# Covering a Helical Face of a Putative Quinol Monooxygenase with a Nanobody

The surface to be covered is mostly one face of the target's helices, where glutamines and glutamates surround a few greasy side chains. A proline-containing loop and a strand edge border it. The target is a putative quinol monooxygenase from Minwuia sp., and the binder is a nanobody, a single antibody domain that binds mainly through three loops, CDR1, CDR2 and CDR3.

Target sequence: MSVVVLLEFKCRQEAYDGLKQTMSAILPDTAKFAGCEQIHAAADDENHSIVLYEVWDAVASQQKYIGWRQETGLMETLGPALREPPAVRTMNVLSF

Starting nanobody: EVQLVESGGGLVQAGGSLRLSCVASGIDLSLVYVAWYRQPPGNERDWVATIFKDRIQYADSVKGRFTVSRDNAKNTLYLQMNSLEPEDTATYYCWDLRNQIWGQGTLVTVSS

Modelled complex:
């Protein structure tokens, strides 16, 4: 059963433009990662926040993706740029 | 189930030291990204330090004063805080990205 993962990155003002550039550079690879079905990104420039809406075929696939980003150093970029850890919500797809 | 429990907070005079602990269960801290964040009263949380394996980073505001270490036998992460300033007053949290788990936090109050 596919899951929705909603992420919010609350960024420090001085790091926000750099974070937007980082997201633009990495998200194409996220979209190709095994199990990623959809990914949409929104930038809230007023609040220096980026929101990702992701659909994965399973929680396990998204967890593998996060493990890969941890190993390749993304979190060392994100931690310093953020005002707090990413907010993450995992939900079931609501069919209609 | 993964849990993180912070402890070691308290009241300390400016210039003093404290050591915070983050004890983990259900997860091996040597294999995951863990960060210290703090939330000053009335303000947003702020990043303090990160450890992943042997890679450690510090926020500029704490470099040279704070040290992260890990005791793998006790599955415990430490934050040694020296030369404390009133601006370091905050609730301190450890956080695990992989499982998206916080502790409840431990309050540090630095009086002038």
């Amino acid at each position: 059963m596919s899951v929705v993962v909603l992420l919010e990155f609350k960024c420090r003002q001085e790091a926000y433009d750099g974070l937007k550039q980082t997201m633009s550079a990495i998200l194409p690879d996220t979209a190709k990662f095994a199990g990623c079905e959809q990914i949409h990104a929104a930038a809230d420039d007023e609040n220096h926040s980026i929101v990702l809406y992701e659909v994965w075929d399973a929680v396990a696939s998204q967890q593998k993706y996060i493990g890969w980003r941890q190993e390749t150093g993304l979190m060392e970029t994100l931690g310093p740029a953020l005002r707090e850890p990413p907010a993450v919500r995992t939900m079931n797809v609501l069919s209609f | 189930e993964v849990q993180l429990v912070e402890s070691g907070g308290g009241l300390v005079q400016a210039g003093g030291s404290l050591r915070l602990s983050c004890v983990a269960s259900g997860i091996d801290l040597s294999l995951v990204y863990v960060a210290w964040y703090r939330q000053p009263p009335g303000n947003e949380r702020d990043w303090v330090a990160t450890i992943f394996k042997d890679r450690i980073q510090y926020a500029d505001s704490v470099k040279g004063r704070f040290t992260v270490s890990r005791d793998n036998a006790k599955n415990t992460l430490y934050l040694q805080m020296n030369s404390l300033e009133p601006e370091d007053t905050a609730t301190y949290y450890c956080w695990d990205l992989r499982n998206q788990i916080w502790g409840q936090g431990t309050l540090v109050t630095v009086s002038s």

Numbering simply runs along each chain. Structures and effects alike are computed, by comparing modelled interfaces, and nothing here is measured.

On the target, the helices supply Gln63, Ile66, Gln70, Glu71, Met75, Glu76, Gly79 and Pro80, the loops Arg83, Pro85 and Pro86, and the strand Val88. In the starting model, binder Tyr33 (CDR1) lies against Gln70 and Met75. From CDR2, Phe52 covers Gln70 and Glu71, while Lys53 and Arg55 pair with Glu71 and Glu76. From CDR3, Trp95 covers the two loop prolines, Leu97 meets Gln70 and Met75, Arg98 hydrogen-bonds Gln63, and Gln100 rests on Val88.

## 1. Arginine 55 to lysine, leucine 97 to threonine

What happens when one CDR2 and one CDR3 residue change together?

Prediction: a predicted loss, so the starting design remains the best design so far. Arg55 had bonded the backbone of target Gln70 and paired with Glu76, while Leu97 lay on Gln70 and Met75. The model no longer places the variant reliably, so there are no new contacts to read. Lysine keeps the positive charge, so charge alone cannot explain the result; threonine's greater polarity beside Met75 may contribute.

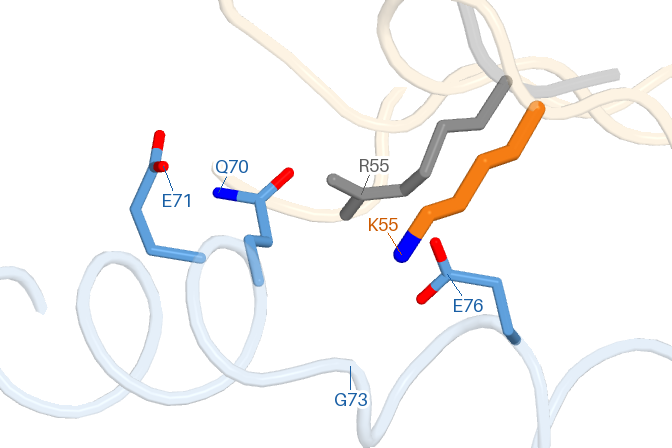
Close-up of arginine 55 to lysine, with target Gln70, Glu71, Gly73 and Glu76; the old side chain is gray, the new one orange and the target's residues blue. Only one of the repeated predictions is pictured each time, with dashes for its possible hydrogen bonds; the text goes by what most predictions agree on, which may be fewer bonds.

## 2. Arginine 55 to glycine, tryptophan 95 to serine, leucine 97 to phenylalanine, arginine 98 to glutamate

What do one CDR2 and three CDR3 substitutions do to the same starting design?

Prediction: a predicted loss, and none of the four is kept. They replace the residues that had met Gln70 and Glu76 (Arg55), Pro85 and Pro86 (Trp95), Gln70 and Met75 (Leu97), and Gln63 (Arg98). The variant's placement is uncertain, so the substitutions cannot be judged separately. One likely factor is that glycine has no charge to offer target Glu76.

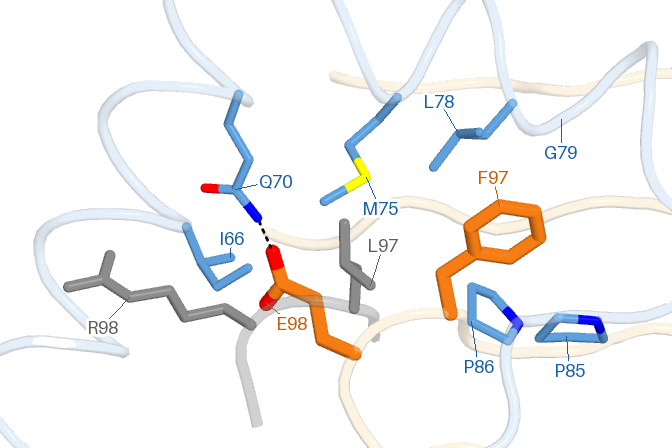
Close-up of leucine 97 to phenylalanine and arginine 98 to glutamate, with target Ile66, Gln70, Met75, Leu78, Gly79, Pro85 and Pro86.

## 3. Lysine 53 to serine, leucine 97 to alanine, arginine 98 to asparagine, glutamine 100 to methionine

How does the starting design respond to one change in CDR2 and three in CDR3?

Prediction: a predicted loss, leaving the starting design in place. Before the change, Lys53 paired with target Glu71, Leu97 covered Gln70 and Met75, Arg98 bonded Gln63, and Gln100 touched Val88. None of these can be traced in the variant, whose modelled position is unsure. Serine's lack of charge opposite Glu71 is a plausible part of the cost, though four changes came at once.

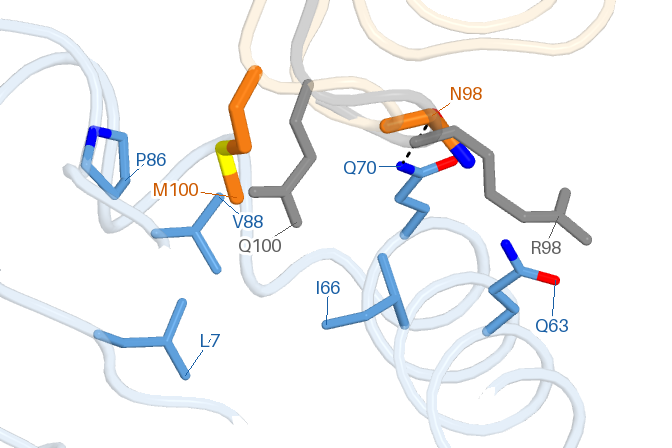
Close-up of glutamine 100 to methionine and arginine 98 to asparagine, with target Leu7, Gln63, Ile66, Gln70, Pro86 and Val88.

## 4. Leucine 31 to threonine, tyrosine 33 to valine, tyrosine 58 to leucine, arginine 98 to alanine

What follows from two substitutions in CDR1, one in CDR2 and one in CDR3?

Prediction: a predicted gain, and all four substitutions are carried forward. Val33 gives up tyrosine's side-chain bond to the backbone of target Met75, but its own backbone now bonds Gln70. Thr31 grazes Gln70, where Leu31 had no steady contact. Ala98 loses arginine's bond to Gln63 and lightly meets Ile66 and Gln70. Residue 58 has no steady contact before or after.

Elsewhere, Tyr37 leaves Glu84, Glu44 loses its salt bridge with Arg83, and Gln57 loses its bond to the backbone of Glu76. The interface improves despite fewer polar links; small, nonpolar alanine may suit the area near Ile66, but the credit is shared.

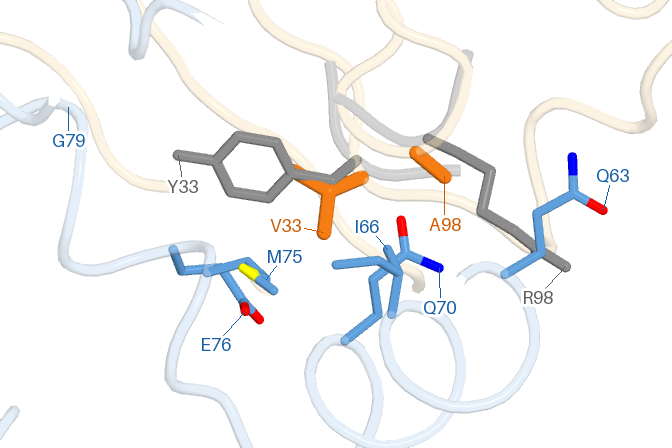
Close-up of tyrosine 33 to valine and arginine 98 to alanine, with target Gln63, Ile66, Gln70, Met75, Glu76 and Gly79.

## 5. Threonine 31 to isoleucine, lysine 53 to glycine

Can the best design so far accept a new CDR1 residue alongside a new CDR2 residue?

Prediction: a large predicted loss, so Thr31 and Lys53 stay. Thr31 had only a light contact with target Gln70, whereas Lys53 held a salt bridge with Glu71. The variant has no dependable placement. Glycine has no side chain with which to pair with Glu71, which probably matters, although isoleucine's share is unknown.

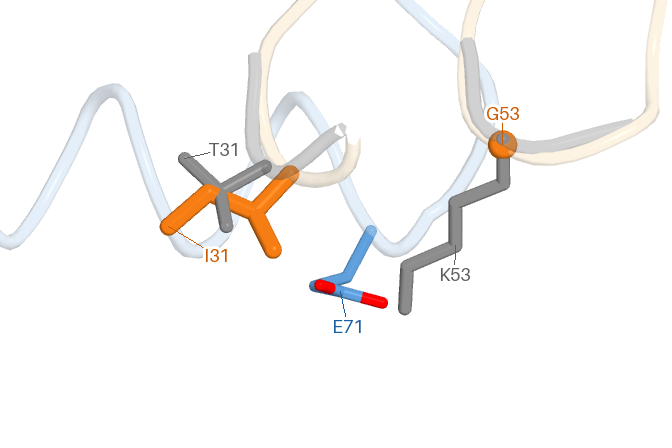
Close-up of lysine 53 to glycine and threonine 31 to isoleucine, with the variant laid onto the earlier design's pose and target Glu71 drawn.

## 6. Phenylalanine 52 to leucine, arginine 55 to lysine, leucine 97 to isoleucine, alanine 98 to threonine

What do four conservative-looking substitutions across CDR2 and CDR3 do?

Prediction: a large predicted loss; the best design so far is unchanged. Phe52 had covered target Gln70, Glu71 and Glu76, Arg55 had held Glu76 and the backbone of Gln70, Leu97 had met Met75, and Ala98 had brushed Ile66 and Gln70. The model cannot settle the new version. Leucine lacks phenylalanine's aromatic ring, one possible reason among four changes.

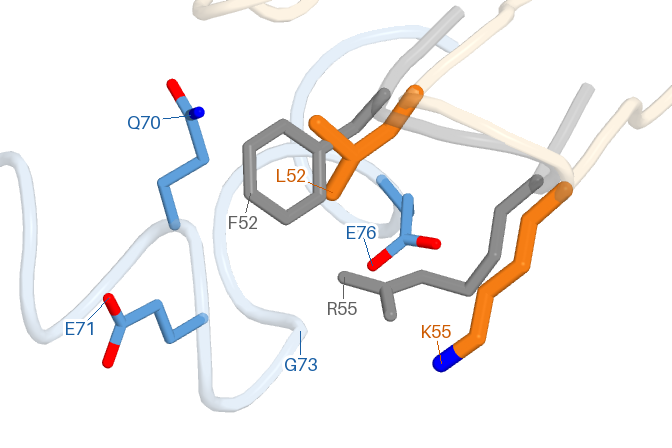
Close-up of phenylalanine 52 to leucine and arginine 55 to lysine, with target Gln70, Glu71, Gly73 and Glu76.

## 7. Phenylalanine 52 to valine, arginine 55 to lysine

What if only these two CDR2 positions change?

Prediction: a large predicted loss, and both original residues remain. Phe52's broad contact with target Gln70, Glu71 and Glu76 is put at risk together with Arg55's links to Gln70 and Glu76. No trustworthy arrangement replaces them. Valine is much smaller than phenylalanine and has no ring, so it probably covers less of the helix, but lysine 55 may also contribute.

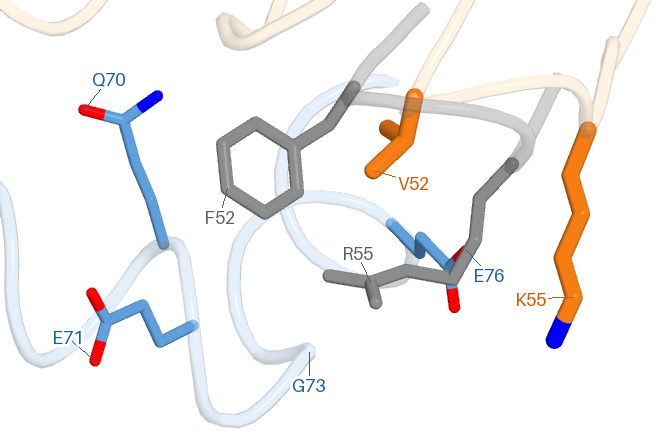
Close-up of phenylalanine 52 to valine and arginine 55 to lysine, with target Gln70, Glu71, Gly73 and Glu76.

## 8. Threonine 50 to serine, phenylalanine 52 to isoleucine

How do two other neighbouring CDR2 substitutions fare?

Prediction: a large predicted loss, so neither is adopted. Thr50 had rested against target Glu76, and Phe52 against Gln70, Glu71 and Glu76. The computed position of the variant is too uncertain to show what remains. Isoleucine is greasy but not aromatic, which again may be the weakness; the small trim at residue 50 cannot be excluded.

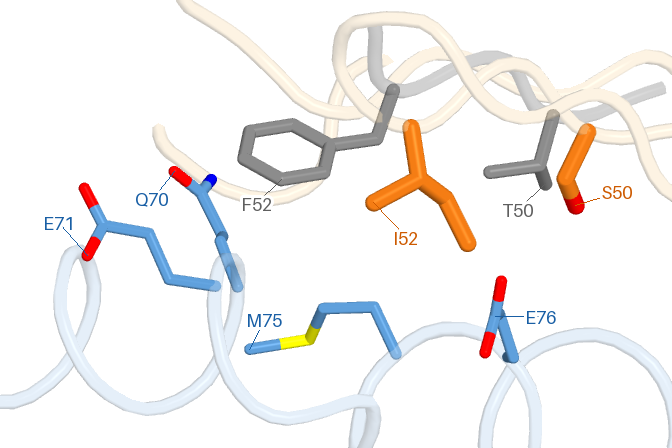
Close-up of phenylalanine 52 to isoleucine and threonine 50 to serine, with target Gln70, Glu71, Met75 and Glu76.

## 9. Threonine 31 to methionine, arginine 55 to lysine, leucine 97 to histidine, glutamine 100 to asparagine

What results from changing all three loops at once?

Prediction: a large predicted loss, with the best design so far retained. The old residues had touched target Gln70 (Thr31), bonded the Gln70 backbone and Glu76 (Arg55), covered Met75 (Leu97) and met Val88 (Gln100). Their replacements have no reliable modelled contacts. Histidine is more polar than leucine and probably a poorer partner for Met75, but this variant cannot isolate that effect.

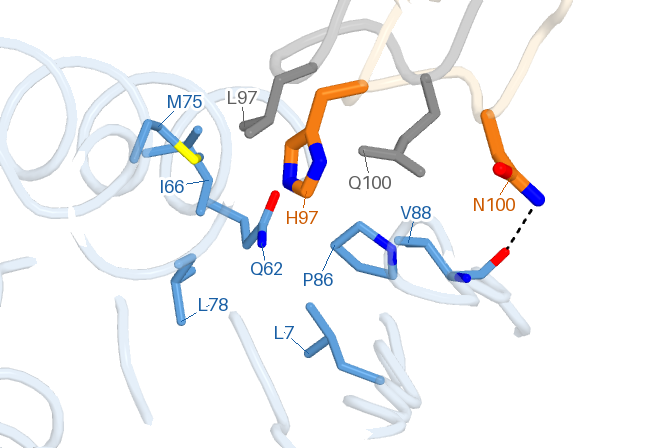
Close-up of leucine 97 to histidine and glutamine 100 to asparagine, with target Leu7, Gln62, Ile66, Met75, Leu78, Pro86 and Val88.

## 10. Lysine 53 to leucine, leucine 97 to phenylalanine

Does the interface tolerate a greasy residue at 53 in CDR2 and a larger one at 97 in CDR3?

Prediction: a large predicted loss, so lysine and leucine are kept. Lys53 had been paired with target Glu71 and Leu97 had covered Met75, but the variant's pose is unresolved. Leucine cannot replace the charge facing Glu71, a likely part of the loss. Phenylalanine's added bulk may matter too.

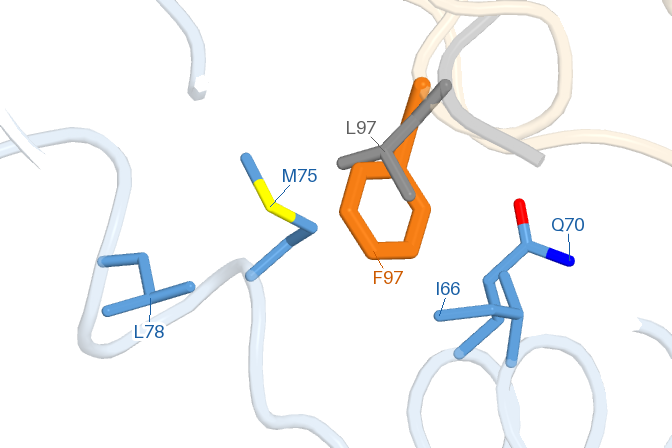
Close-up of leucine 97 to phenylalanine, with target Ile66, Gln70, Met75 and Leu78.

## 11. Phenylalanine 52 to tyrosine, tryptophan 95 to phenylalanine

What changes when one aromatic residue replaces another in both CDR2 and CDR3?

Prediction: a predicted gain, and both substitutions join the best design so far. Tyr52 still covers target Gln70 and Glu71 but leaves Glu76. Phe95 stays against Pro85 and drops Pro86, which Leu97 now picks up. Keeping an aromatic ring at 52 probably preserves the main contact there, while the gain itself belongs to the pair.

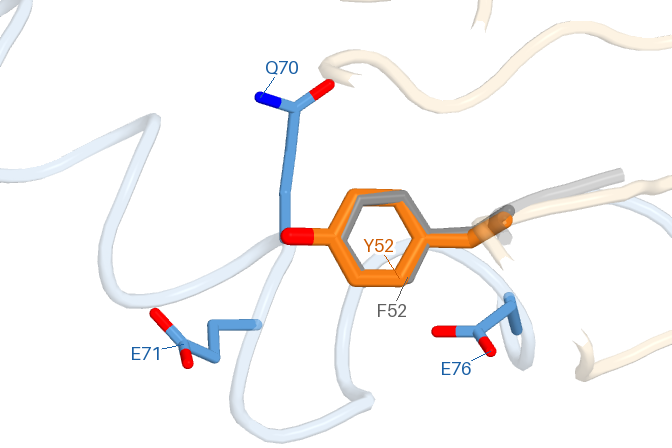
Close-up of phenylalanine 52 to tyrosine, with target Gln70, Glu71 and Glu76.

## 12. Valine 33 to isoleucine, tyrosine 52 to leucine

What does one extra carbon at 33 in CDR1 do when residue 52 in CDR2 also loses its ring?

Prediction: a large predicted loss, and neither change is kept. The whole pose shifts. Ile33 loses valine's backbone bond to target Gln70 and its contact with Met75, keeping only a faint touch on Ile66. Leu52 holds Gln70 but not Glu71.

Arg55 moves onto Glu71, giving up its salt bridge with Glu76 and its bond to the Gln70 backbone, and Thr50 leaves Glu76. Trp47 reaches Glu76 and Gln57 bonds the Gln70 backbone, but these gains do not compensate, perhaps because a charge pair has gone.

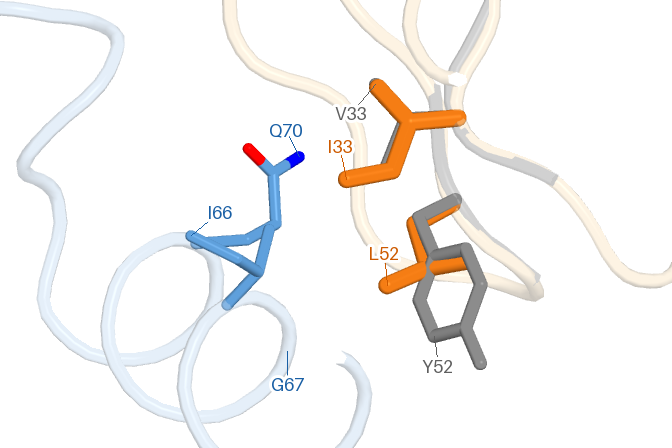
Close-up of tyrosine 52 to leucine and valine 33 to isoleucine, with the old binder laid onto the new pose and target Ile66, Gly67 and Gln70 drawn.

## 13. Tyrosine 52 to lysine, glutamine 57 to phenylalanine

Could a positive charge at 52 and a ring at 57, both in CDR2, serve this surface?

Prediction: a large predicted loss, so the best design so far stands. Tyr52 had covered target Gln70 and Glu71, and Gln57 had rested on Glu76. Lysine might seem suited to nearby Glu71, but it has no aromatic ring to replace tyrosine's. With the pose unresolved, that remains a suggestion, and phenylalanine 57 may share the blame.

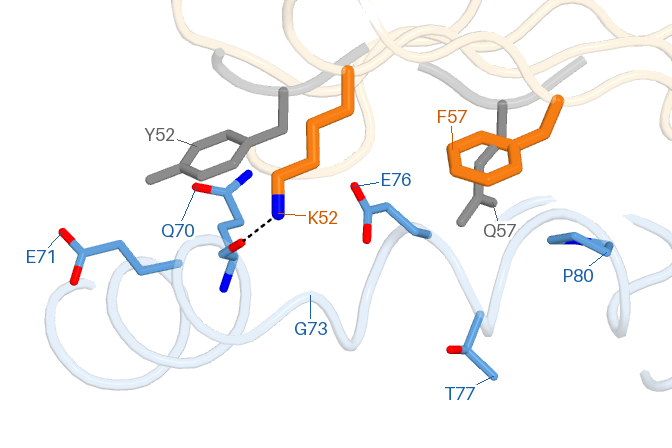
Close-up of tyrosine 52 to lysine and glutamine 57 to phenylalanine, with target Gln70, Glu71, Gly73, Glu76, Thr77 and Pro80.

## 14. Tyrosine 52 to phenylalanine, phenylalanine 95 to leucine

What if residue 52 returns to its original phenylalanine while CDR3 residue 95 loses its ring?

Prediction: a large predicted gain, and both substitutions are carried forward. Phe52 covers target Gln70 and Glu71 just as Tyr52 did, while Leu95 gives up Pro85 and has no steady contact. The new contacts are elsewhere: Thr31's backbone bonds Gln70, Arg45 reaches Pro85, and Ala98 lies on Met75. The improvement may come from these neighbours, since the edited residues gain no contacts themselves.

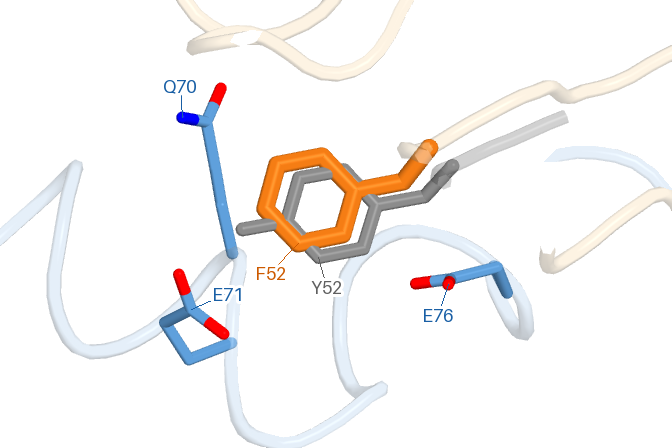
Close-up of tyrosine 52 to phenylalanine, with target Gln70, Glu71 and Glu76.

## 15. Valine 32 to lysine, valine 33 to asparagine

How does CDR1 respond when two adjacent valines become polar?

Prediction: a large predicted loss, leaving both valines in place. Lys32 keeps only the slight touch on target Gln70 that Val32 had. Asn33 still lies against Gln70 and Met75 but loses the backbone bond to Gln70. Thr31 loses its backbone bond as well, Arg45 leaves Pro85, and Thr50 leaves Glu76. A new bond from Gln100 to the Pro86 backbone does not offset this. Asparagine is probably too polar to match valine beside Met75.

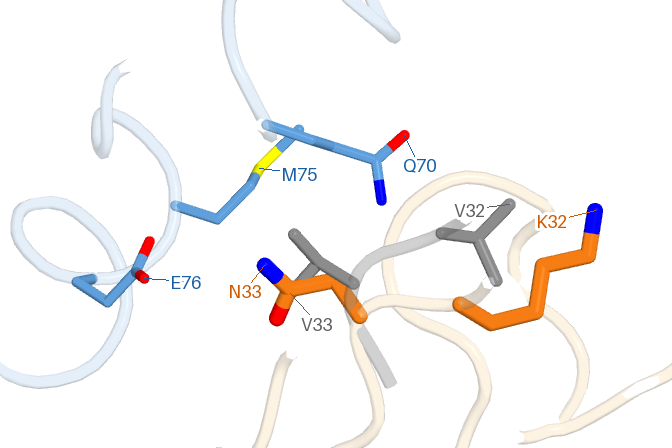
Close-up of valine 33 to asparagine and valine 32 to lysine, with target Gln70, Met75 and Glu76.

## 16. Valine 33 to tyrosine, alanine 98 to lysine

What happens if CDR1 regains its original tyrosine and CDR3 regains a positive charge?

Prediction: a large predicted loss, so valine and alanine remain. Tyr33 bonds the backbones of target Met75 and Glu76, but the backbone bond to Gln70 disappears. Lys98 bonds Gln63 and keeps Ile66, yet leaves Met75.

Tyr37 regains Glu84, Glu44 regains Arg83, and Leu95 gains Pro85. Against that, Thr31 and Asn99 lose their bonds to Gln70 and Gln63, and Thr50 leaves Glu76. More polar contact does not bring a better prediction here; charged lysine may suit greasy Met75 less well than alanine.

## 17. Arginine 55 to threonine, alanine 98 to serine

What is the effect of a shorter CDR2 residue paired with a slightly more polar CDR3 one?

Prediction: a large predicted loss, and the best design so far is untouched. Arg55 had bonded the backbones of target Gln70 and Glu71 and paired with Glu76; Ala98 had lain on Ile66 and Met75. The variant yields no dependable pose. Uncharged threonine cannot restore the salt bridge, which probably weighs heavily, though serine's part is unresolved.

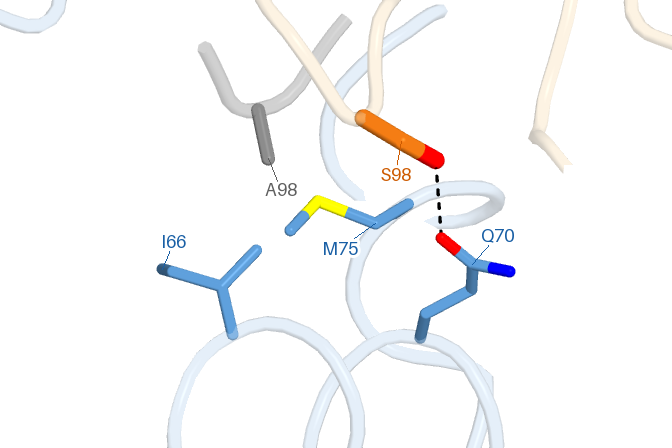
Close-up of alanine 98 to serine, with target Ile66, Gln70 and Met75.

## 18. Valine 33 to tyrosine, glutamine 100 to serine

Does tyrosine 33 fare differently when its partner is a CDR3 change at 100?

Prediction: a large predicted loss, so neither substitution is adopted. Tyr33 keeps the backbone bond to target Gln70, adds contact with Glu76 and bonds the Met75 backbone. Ser100 bonds the Pro86 backbone but no longer reaches Val88, plausibly because it is shorter than glutamine.

Tyr37 trades its contact with Pro85 for a bond to the Gly79 backbone, and Leu95 and Leu97 both meet Pro85. Thr31 loses its bond to Gln70, and Arg45 leaves Pro85. The contact changes are mixed and do not fully explain so large a drop.

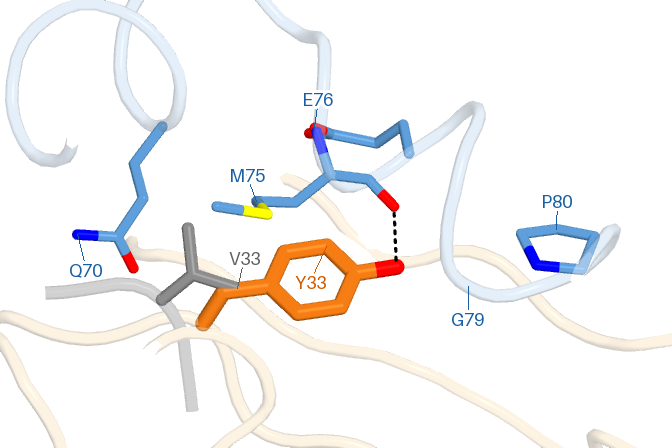
Close-up of valine 33 to tyrosine, with target Gln70, Met75, Glu76, Gly79 and Pro80.

## 19. Alanine 98 to proline, glutamine 100 to leucine

What do two nonpolar replacements do in CDR3?

Prediction: a predicted loss, and alanine and glutamine stay. Pro98 moves from target Ile66 and Met75 to Gln70, while Leu100 keeps Val88 but leaves Pro86. Leu95 gains Pro85, yet Arg45 loses it, Leu97 leaves Pro86, and Asn99 loses its bond to Gln63. Proline's rigidity may disturb the loop, although leucine 100 changed at the same time.

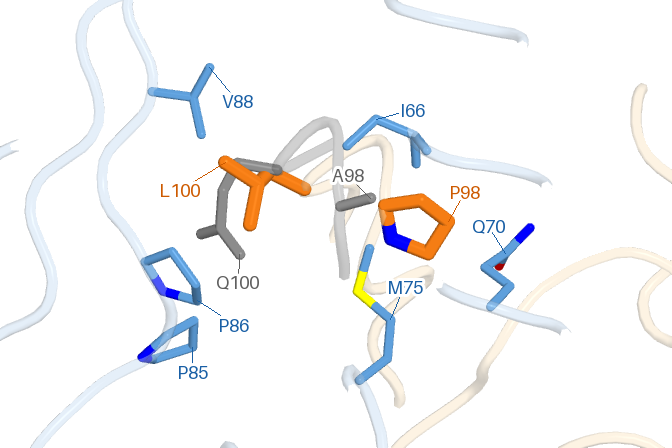
Close-up of alanine 98 to proline and glutamine 100 to leucine, with target Ile66, Gln70, Met75, Pro85, Pro86 and Val88.

## The best design overall

The variant from section 14 is the best overall, a large predicted gain over the start. It differs from the starting design by threonine 31, valine 33, leucine 58, leucine 95 and alanine 98; residue 52 is phenylalanine again.

Final nanobody: EVQLVESGGGLVQAGGSLRLSCVASGIDLSTVVVAWYRQPPGNERDWVATIFKDRIQLADSVKGRFTVSRDNAKNTLYLQMNSLEPEDTATYYCLDLANQIWGQGTLVTVSS

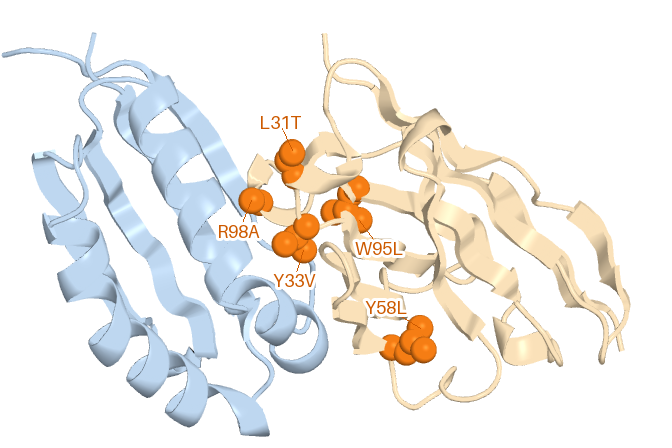
The whole final complex, with the target pale blue, the binder pale orange and the side chains that differ from the start shown as orange spheres.

## What this target wants from a binder

The predictions favor a CDR2 that combines an aromatic ring with positive charge. At 52, phenylalanine and tyrosine both appear in improved designs and cover target Gln70 and Glu71, whereas every variant with leucine, valine, isoleucine or lysine there loses. Lys53 and Arg55 face Glu71 and Glu76, and every variant that replaces either one loses. Even lysine at 55 never appears in a gain, so charge alone may not suffice. All these substitutions had partners, so their individual costs remain uncertain.

In CDR1, the predictions favor valine at 33, beside Gln70 and Met75. Isoleucine, asparagine and a return to tyrosine all appear in losing variants, even where tyrosine adds hydrogen bonds. Threonine at 31 belongs to the best design, where its backbone bonds Gln70.

In CDR3, a small, nonpolar alanine at 98 is favored against Ile66 and Met75; threonine, lysine, serine and proline there all come with losses. Leucine at 97 outlasts every replacement tried, small, polar or bulky, and glutamine at 100 does the same near Pro86 and Val88. Position 95 is more permissive: tryptophan gives way to phenylalanine and then leucine in improving designs, although serine appears in a loss.

What the predictions advise against is removing the charges that face the two glutamates, removing the ring at 52, or adding polar contacts at 33 and 98 for their own sake. Because no substitution was tried alone, each of these lessons is best treated as a lead to test one position at a time.